How does an antibody grip a surface that is both greasy and charged? This site on Elongin-A is mostly helical, and it mixes phenylalanine, leucine, valine and methionine with arginine, lysine and glutamate. A binder has to cover the hydrocarbon while leaving each charge with a partner or access to water.

The target sequence is: MMRRDQIRAHKRPTPTLVDLCVQKVIHNVRYLGNVGSFDQHMLEQILPHCTADQLMHVEKSTKGRDLSPVTDKLWKKFFEKQFGTNSTDEVIKRMKEKRVSFRWMQLFESLMGK

The starting antibody Fv is: VH: QVQLVQSGAEVKKPGSSVKVSCKASGGSIRNYAISWVRQAPGQGLEWMGWIVPYFDETNYAQKFQGRVIITADESSNTAYMELNSLKSEDTAVYYCAKGLYNSPILLLLLLIGALDIWGQGTMVTVSS VL: DIVLTQTPLSLPVSLGDQASISCRSSQSLKNFFLKTPLHWYLQKPGQSPKLLIYKASNRASGVPDRFSGSGSGTDFTLKISRVEAEDLGVYFCSQNMGGAPTTFGAGTKLELK

Modelled complex:
């Protein structure tokens, strides 16, 4: 598996086929729809490149899979960008006080129309 | 569509208490903020407080703090406003009204919106 | 508390007139989550208040398009392009910024000359 010249050189690893596919998808992220077949590590690399509208389309288009393990933190960042840090901290405080947990996509979607 | 029907008119003596009911139909009161607003004869509108039944959370105007108790009974779909230690200046029509939004997320943030549906009002007369 | 000052307090009109009612807030009406939590209500004699305009400029369901609301910050206006008999009554502005006490203006009575 390891070639002998790798011991003596400061060479960077050759990109895998997966790495090259991920880069191609990133360049075309605006065409993403159903990502239910993507593994979690691919989603973690690809989905941060979406805008809020693109990520919402991915969420709505993906069937049979909960994307929130990857996307909830991305939606929190979108919420913070839209409404500011003080508003984000207030939401966190209120959810803790009331012992409820809403996903950041739901929070974002509910308030953007208001 | 939600409708709010209030209890009937009451005549009370100074120092007593009144409890006005507000029964909702066409939706669960759990999902709304219910506000209480009063209007003395020939006067404007005065907000007394609200309840968010989903979170069992109340907020009272400072003027009424300590005298007003707003509650909700989800099983009867009814909100109540109790005003204690009545004085002649408490003579008014008492309204319940629901906030526009029926989202737990918006209610979490106390964003109740405009008062879009009002009860018919309950006249409370305080006289000796 | 946020004070809402309405002017005029009485507005005599003829049917068909344009009417304009002002509401001024003691502080800017801006919420992190909502644009402008300023609302207008009409109360006809012997009736409950009815919502006309919410969030400064949005007509409530069933409200004719001769009613329009405008303004931001501290200065708000309700306009009626052509007054009809069913428009007579008392108009109230109101704010509910969330987490703070709801307040109402003193009202503007729209009445026939």
């Amino acid at each position: 598996m390891m070639r002998r010249d790798q011991i003596r050189a400061h060479k960077r690893p050759t990109p895998t086929l997966v790495d090259l596919c991920v880069q191609k998808v990133i360049h075309n992220v605006r065409y993403l729809g159903n990502v239910g077949s993507f593994d979690q590590h691919m989603l973690e690399q690809i989905l941060p490149h979406c805008t809020a509208d693109q990520l919402m389309h991915v969420e709505k288009s993906t069937k049979g899979r909960d994307l929130s393990p990857v996307t909830d933190k991305l939606w929190k960042k979108f919420f913070e960008k839209q409404f500011g840090t003080n508003s984000t901290d207030e939401v966190i405080k209120r959810m803790k006080e009331k012992r409820v947990s809403f996903r950041w996509m739901q929070l974002f979607e509910s308030l953007m129309g208001k | 569509q939600v409708q709010l029907v209030q209890s009937g008119a009451e005549v009370k003596k100074p120092g007593s208490s009144v409890k006005v009911s507000c029964k909702a139909s066409g939706g669960s009161i759990r999902n709304y903020a219910i506000s209480w607003v009063r209007q003395a004869p020939g006067q404007g509108l005065e907000w007394m407080g609200w309840i968010v039944p989903y979170f069992d959370e109340t907020n009272y105007a400072q003027k009424f703090q300590g005298r007003v108790i707003i509650t909700a009974d989800e099983s009867s779909n009814t909100a109540y406003m109790e005003l204690n230690s009545l004085k002649s200046e408490d003579t008014a029509v008492y309204y319940c009204a629901k906030g526009l939004y029926n989202s737990p997320i918006l209610l979490l943030l106390l964003l109740i919106g405009a008062l879009d549906i009002w009860g018919q009002g309950t006249m409370v007369t305080v006289s000796s | 508390d946020i004070v809402l000052t309405q002017t005029p307090l009485s507005l005599p009109v003829s049917l068909g007139d344009q009417a304009s009612i002002s509401c001024r807030s003691s502080q800017s009406l801006k919420n992190f989550f909502l644009k402008t939590p300023l609302h207008w209500y009409l109360q006809k004699p012997g009736q409950s208040p009815k919502l006309l305009i919410y969030k400064a400029s949005n007509r409530a369901s069933g409200v004719p398009d001769r009613f329009s609301g405008s303004g931001s910050g501290t200065d708000f206006t309700l306009k009626i392009s052509r007054v009809e008999a069913e428009d007579l009554g008392v108009y109230f502005c109101s704010q509910n910024m969330g987490g703070a006490p709801t307040t109402f203006g003193a009202g503007t009575k729209l009445e026939l000359k």

HC and LC mark the antibody's heavy and light chains, each numbered sequentially, and residues without either tag belong to the target. All structures and binding effects here come from computation, not experiment. Each variant is built on the current lead, the best design so far, and compared with it.

## A ring at LC 34

What does LC L34F do in CDR-L1? It ranks about the same as the starting design, which remains the current lead. LC Leu34 only grazes Lys114, while phenylalanine rests against it. The added contact brings no evident benefit, perhaps because this loop lysine is mobile.

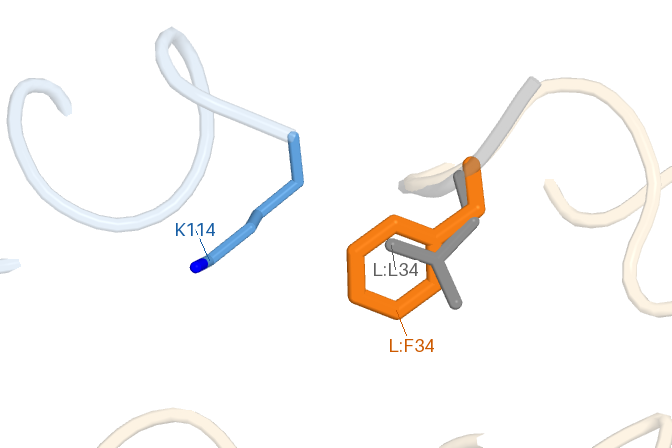
LC L34F beside Lys114, with the old side chain in gray, the new one in orange and the target in blue. These views use one predicted model apiece and draw its polar contacts as dashes; the text counts only contacts that most of the models share.

## A mutation in each chain

What happens when HC S103N and LC K35H arrive together? Computed binding goes up, and both are carried forward. In CDR-H3, HC Ser103 has no steady partner, but the longer asparagine makes a hydrogen bond to Ser110. In CDR-L1, LC Lys35 brushes Lys114, whereas histidine makes no lasting contact. HC Pro104 also comes away from Phe102.

The hydrogen bond may help, and so may removing a positive charge near a target lysine. This variant cannot separate the two.

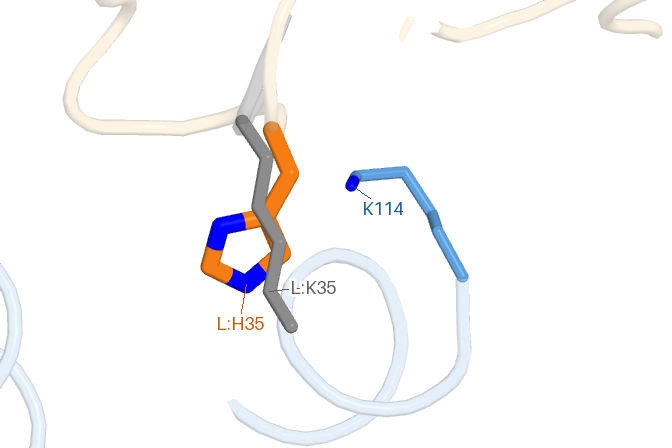
LC K35H shown with Lys114.

## A hydroxyl at HC 55

How does HC F55Y fare in CDR-H2? It scores above the current lead and replaces it. In that lead, HC Phe55 lies against Lys98, while tyrosine touches both Lys98 and Val100. The ring is preserved, and the hydroxyl plausibly adds reach while suiting the polar surroundings of a lysine.

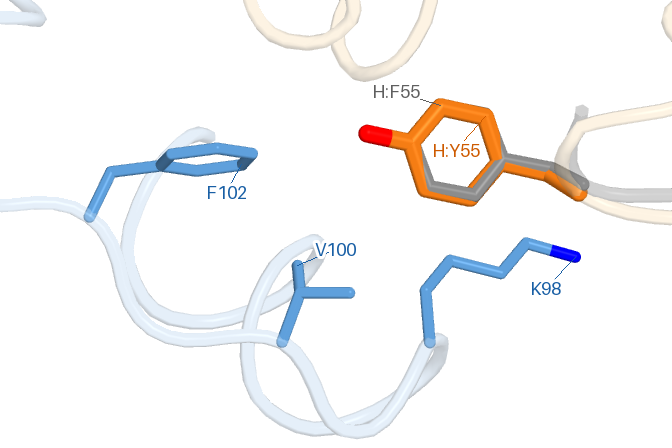
HC F55Y with Lys98, Val100 and Phe102.

## Reversing the charge at HC 57

What follows from HC E57K, also in CDR-H2? The variant is predicted to bind far more weakly and is dropped. HC Glu57 forms salt bridges with Arg94 and Lys98, and lysine finds no stable contact in its place. Putting a positive charge beside these basic residues likely turns attraction into repulsion. New contacts elsewhere, from HC Leu106 to Ser110 and from the HC Leu109 backbone to Arg94, do not compensate.

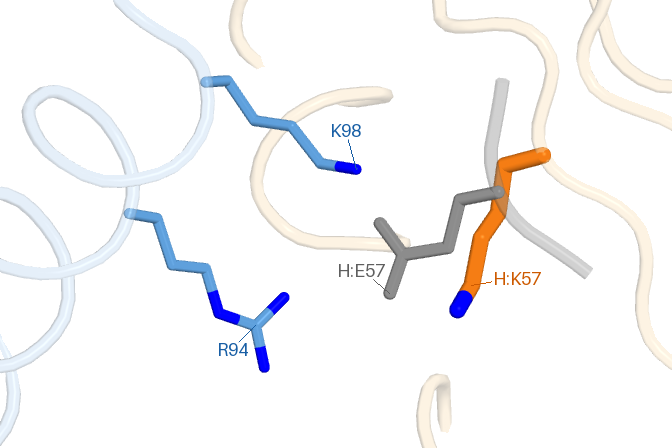
HC E57K with Arg94 and Lys98.

## Methionine at HC 105

Where does HC I105M, in CDR-H3, land? It ranks worse, so isoleucine stays. HC Ile105 nestles against Phe102, Gln106, Leu107 and Ser110, and methionine keeps all but Ser110. Both are hydrophobic, so shape is the likely difference: a compact, branched side chain seems to fill this spot better than a long, flexible one.

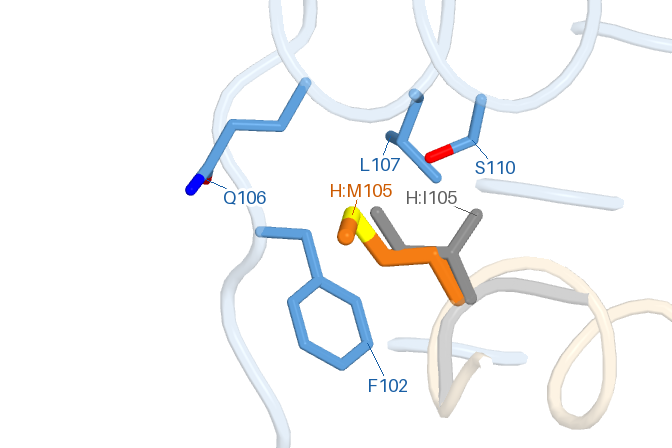
HC I105M among Phe102, Gln106, Leu107 and Ser110.

## Alanine at HC 108

What is the effect of trimming a CDR-H3 side chain with HC L108A? Computed binding goes down, and the current lead stands. HC Leu108 sits among Arg94, Met95, Lys98, Val100 and Phe102, with its backbone hydrogen-bonded to Arg94. Alanine keeps that bond but packs only against Lys98.

HC Ile105 and HC Leu109 pick up Met95, as if filling the gap. Meanwhile, the former loses Gln106 and Ser110, and the latter loses Leu111.

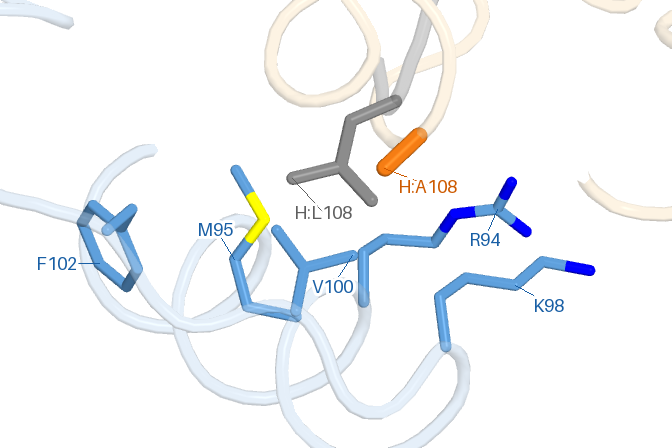
HC L108A with Arg94, Met95, Lys98, Val100 and Phe102.

## Glutamine at HC 108

And what about HC L108Q? It scores far below the current lead and is set aside. The prediction does not settle on a reliable binding arrangement, so there are no new contacts to interpret. One possibility is that a polar amide is costly to bury where leucine meets Met95, Val100 and Phe102.

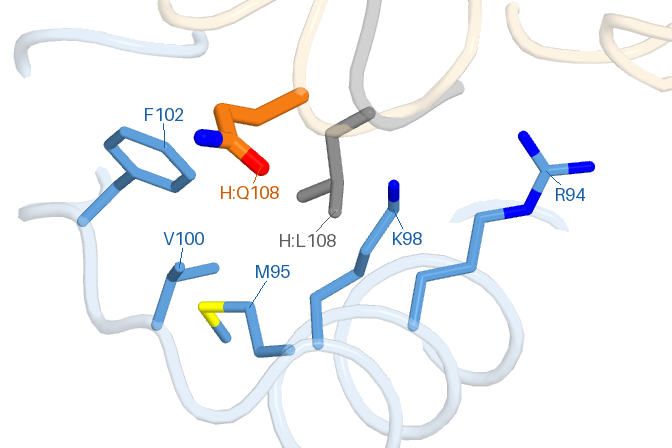
HC L108Q with Arg94, Met95, Lys98, Val100 and Phe102.

## Isoleucine at HC 108

How does the isomer swap HC L108I compare? It ranks far worse, and leucine is retained. Isoleucine preserves the backbone bond and the packing on Arg94 and Lys98, but misses Met95, Val100 and Phe102. The bond from HC Asn103 to Ser110 also disappears, as does the contact of HC Leu109 with Leu111.

Isoleucine branches closer to the backbone than leucine, which may both shorten its reach and disturb the loop. That could explain why it fares worse than alanine, which simply leaves room.

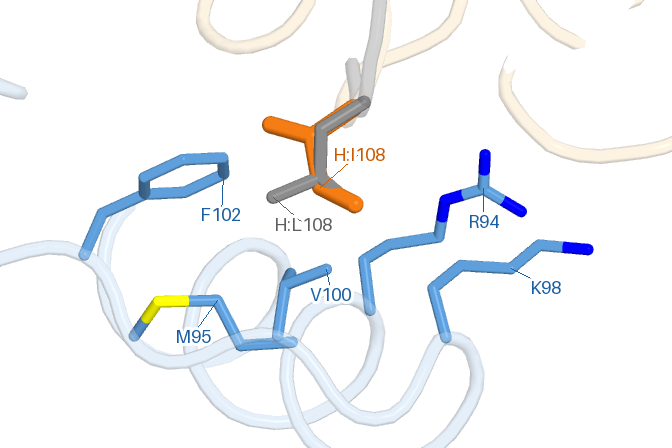
HC L108I with Arg94, Met95, Lys98, Val100 and Phe102.

## Glutamine at HC 110

What does HC L110Q do further along CDR-H3? This variant is predicted to bind more tightly and becomes the current lead. Leucine and glutamine both lie against Arg94, so the contacts do not explain the gain. A flexible, polar side chain may simply be more comfortable beside a charged residue.

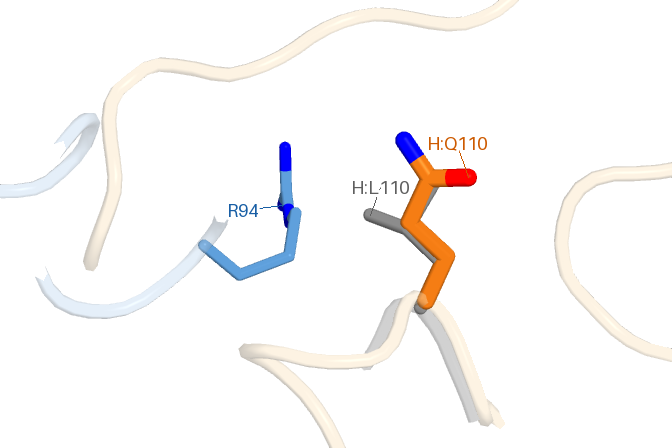
HC L110Q next to Arg94.

## Tyrosine at HC 110

What comes of following that with HC Q110Y? The variant scores below the current lead, so glutamine stays. Tyrosine keeps the packing on Arg94 and even adds a hydrogen bond to it. The contacts leave the loss unexplained, though a bulky, rigid ring may be harder to accommodate. An extra hydrogen bond is no guarantee of a better design.

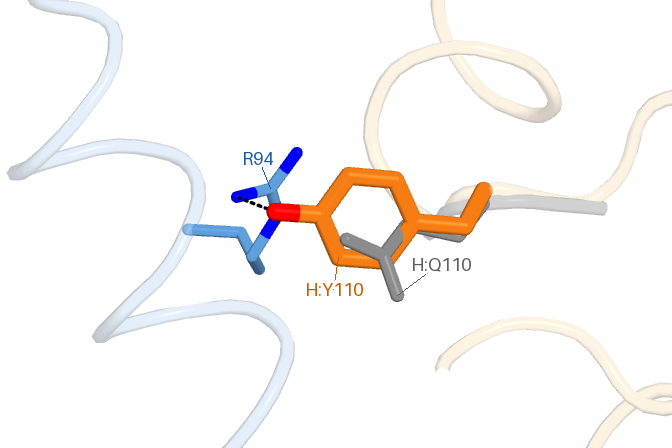
HC Q110Y next to Arg94.

## Glutamate at HC 108

How does the site respond to HC L108E? Computed binding drops sharply, and the mutation is discarded. Glutamate touches Lys98, Val100 and Phe102, but forms no salt bridge and gives up leucine's contacts with Arg94 and Met95, including the backbone bond.

The antibody shifts on the target. HC Leu109 takes up Arg94, while HC Glu57 loses its bridge to that residue, HC Tyr55 leaves Lys98 and HC Ile105 leaves Leu107. Despite the positive charges nearby, this pocket appears to need hydrocarbon.

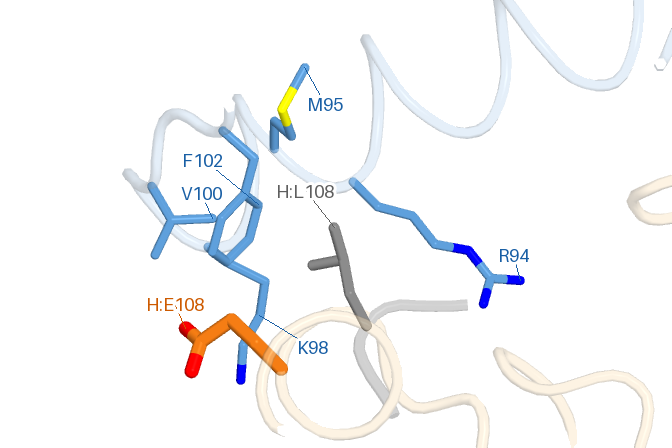
HC L108E with Arg94, Met95, Lys98, Val100 and Phe102.

## Shorter side chains at HC 57 and 103

What if HC E57D is paired with the reversion HC N103S? The pair ranks worse, and neither is kept. Aspartate still bridges to Arg94 and Lys98, but lacks the packing that the longer glutamate makes on Lys98 in the current lead. Serine loses asparagine's hydrogen bond to Ser110. Either loss, or both, could be responsible.

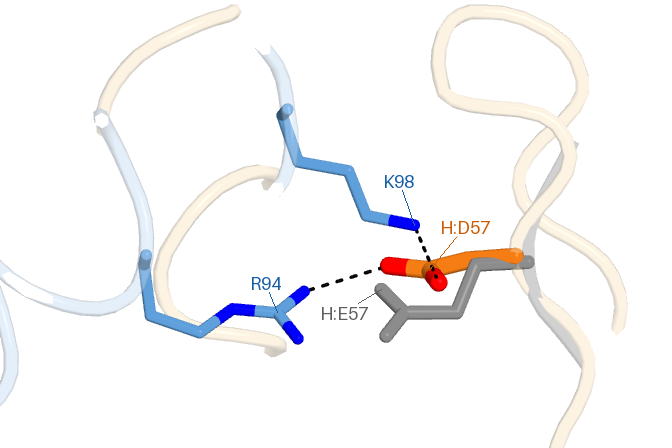
HC E57D with Arg94 and Lys98.

## Leucine at LC 55

Does LC K55L, in CDR-L2, make a difference? Computed binding is essentially unchanged, and the current lead holds. LC Lys55 makes only glancing contact with Lys114 in this lead, and leucine has no consistent partner. The position seems too peripheral to matter much.

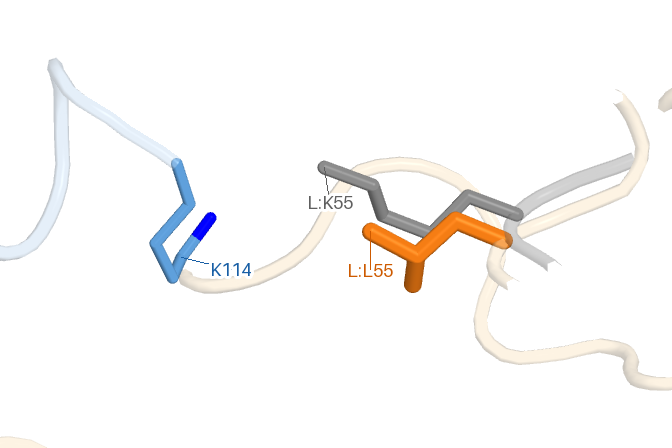
LC K55L near Lys114.

## Arginine at LC 32

What does LC F32R bring to CDR-L1? It scores above the current lead and takes its place. LC Phe32 only skims Phe83 and Ser87, whereas arginine lies along Glu90 and forms a salt bridge with it. HC Leu109 also gains contact with Arg94. The improvement probably comes from trading an underused ring for a long side chain of complementary charge.

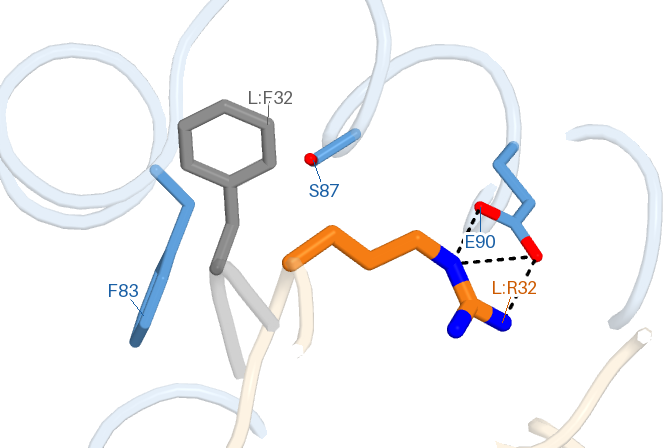
LC F32R with Phe83, Ser87 and Glu90.

## What the site asks for

The best design overall carries HC F55Y, S103N and L110Q, together with LC F32R and K35H. It ranks far better than the start, and its interface is predicted with confidence.

Its sequence is: VH: QVQLVQSGAEVKKPGSSVKVSCKASGGSIRNYAISWVRQAPGQGLEWMGWIVPYYDETNYAQKFQGRVIITADESSNTAYMELNSLKSEDTAVYYCAKGLYNNPILLLLQLIGALDIWGQGTMVTVSS VL: DIVLTQTPLSLPVSLGDQASISCRSSQSLKNRFLHTPLHWYLQKPGQSPKLLIYKASNRASGVPDRFSGSGSGTDFTLKISRVEAEDLGVYFCSQNMGGAPTTFGAGTKLELK

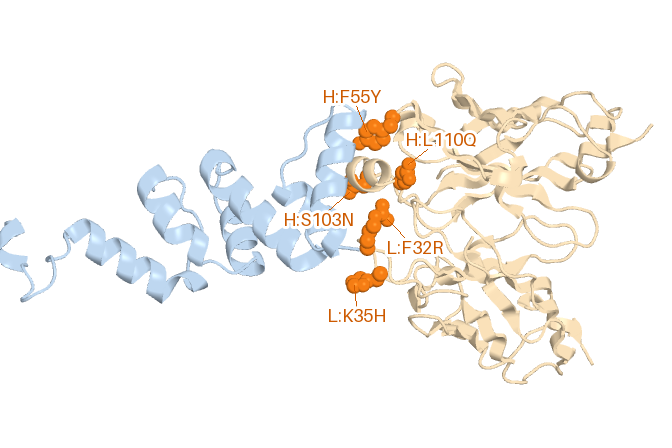
The final complex, with the target in pale blue, the antibody in pale orange and the side chains that differ from the start as orange spheres.

The predictions favor a precisely shaped hydrophobic center in CDR-H3. That means leucine at HC 108, reaching Met95, Val100 and Phe102, and isoleucine over methionine at HC 105. HC Leu106, HC Leu109 and LC Phe33 add packing around Leu111, with the last also covering Phe79 and Phe83, though none of them is varied here.

Around that center, the predictions favor complementary charges: glutamate at HC 57 for Arg94 and Lys98, and arginine at LC 32 for Glu90. Tyrosine suits HC 55 and glutamine suits HC 110. Asparagine at HC 103 supplies a hydrogen bond to Ser110, although its own contribution is never isolated.

The changes to avoid are a positive charge at HC 57, tyrosine in place of glutamine at HC 110, and a smaller, polar, charged or differently branched residue at HC 108. The swaps at LC 34 and LC 55, near Lys114, make little predicted difference.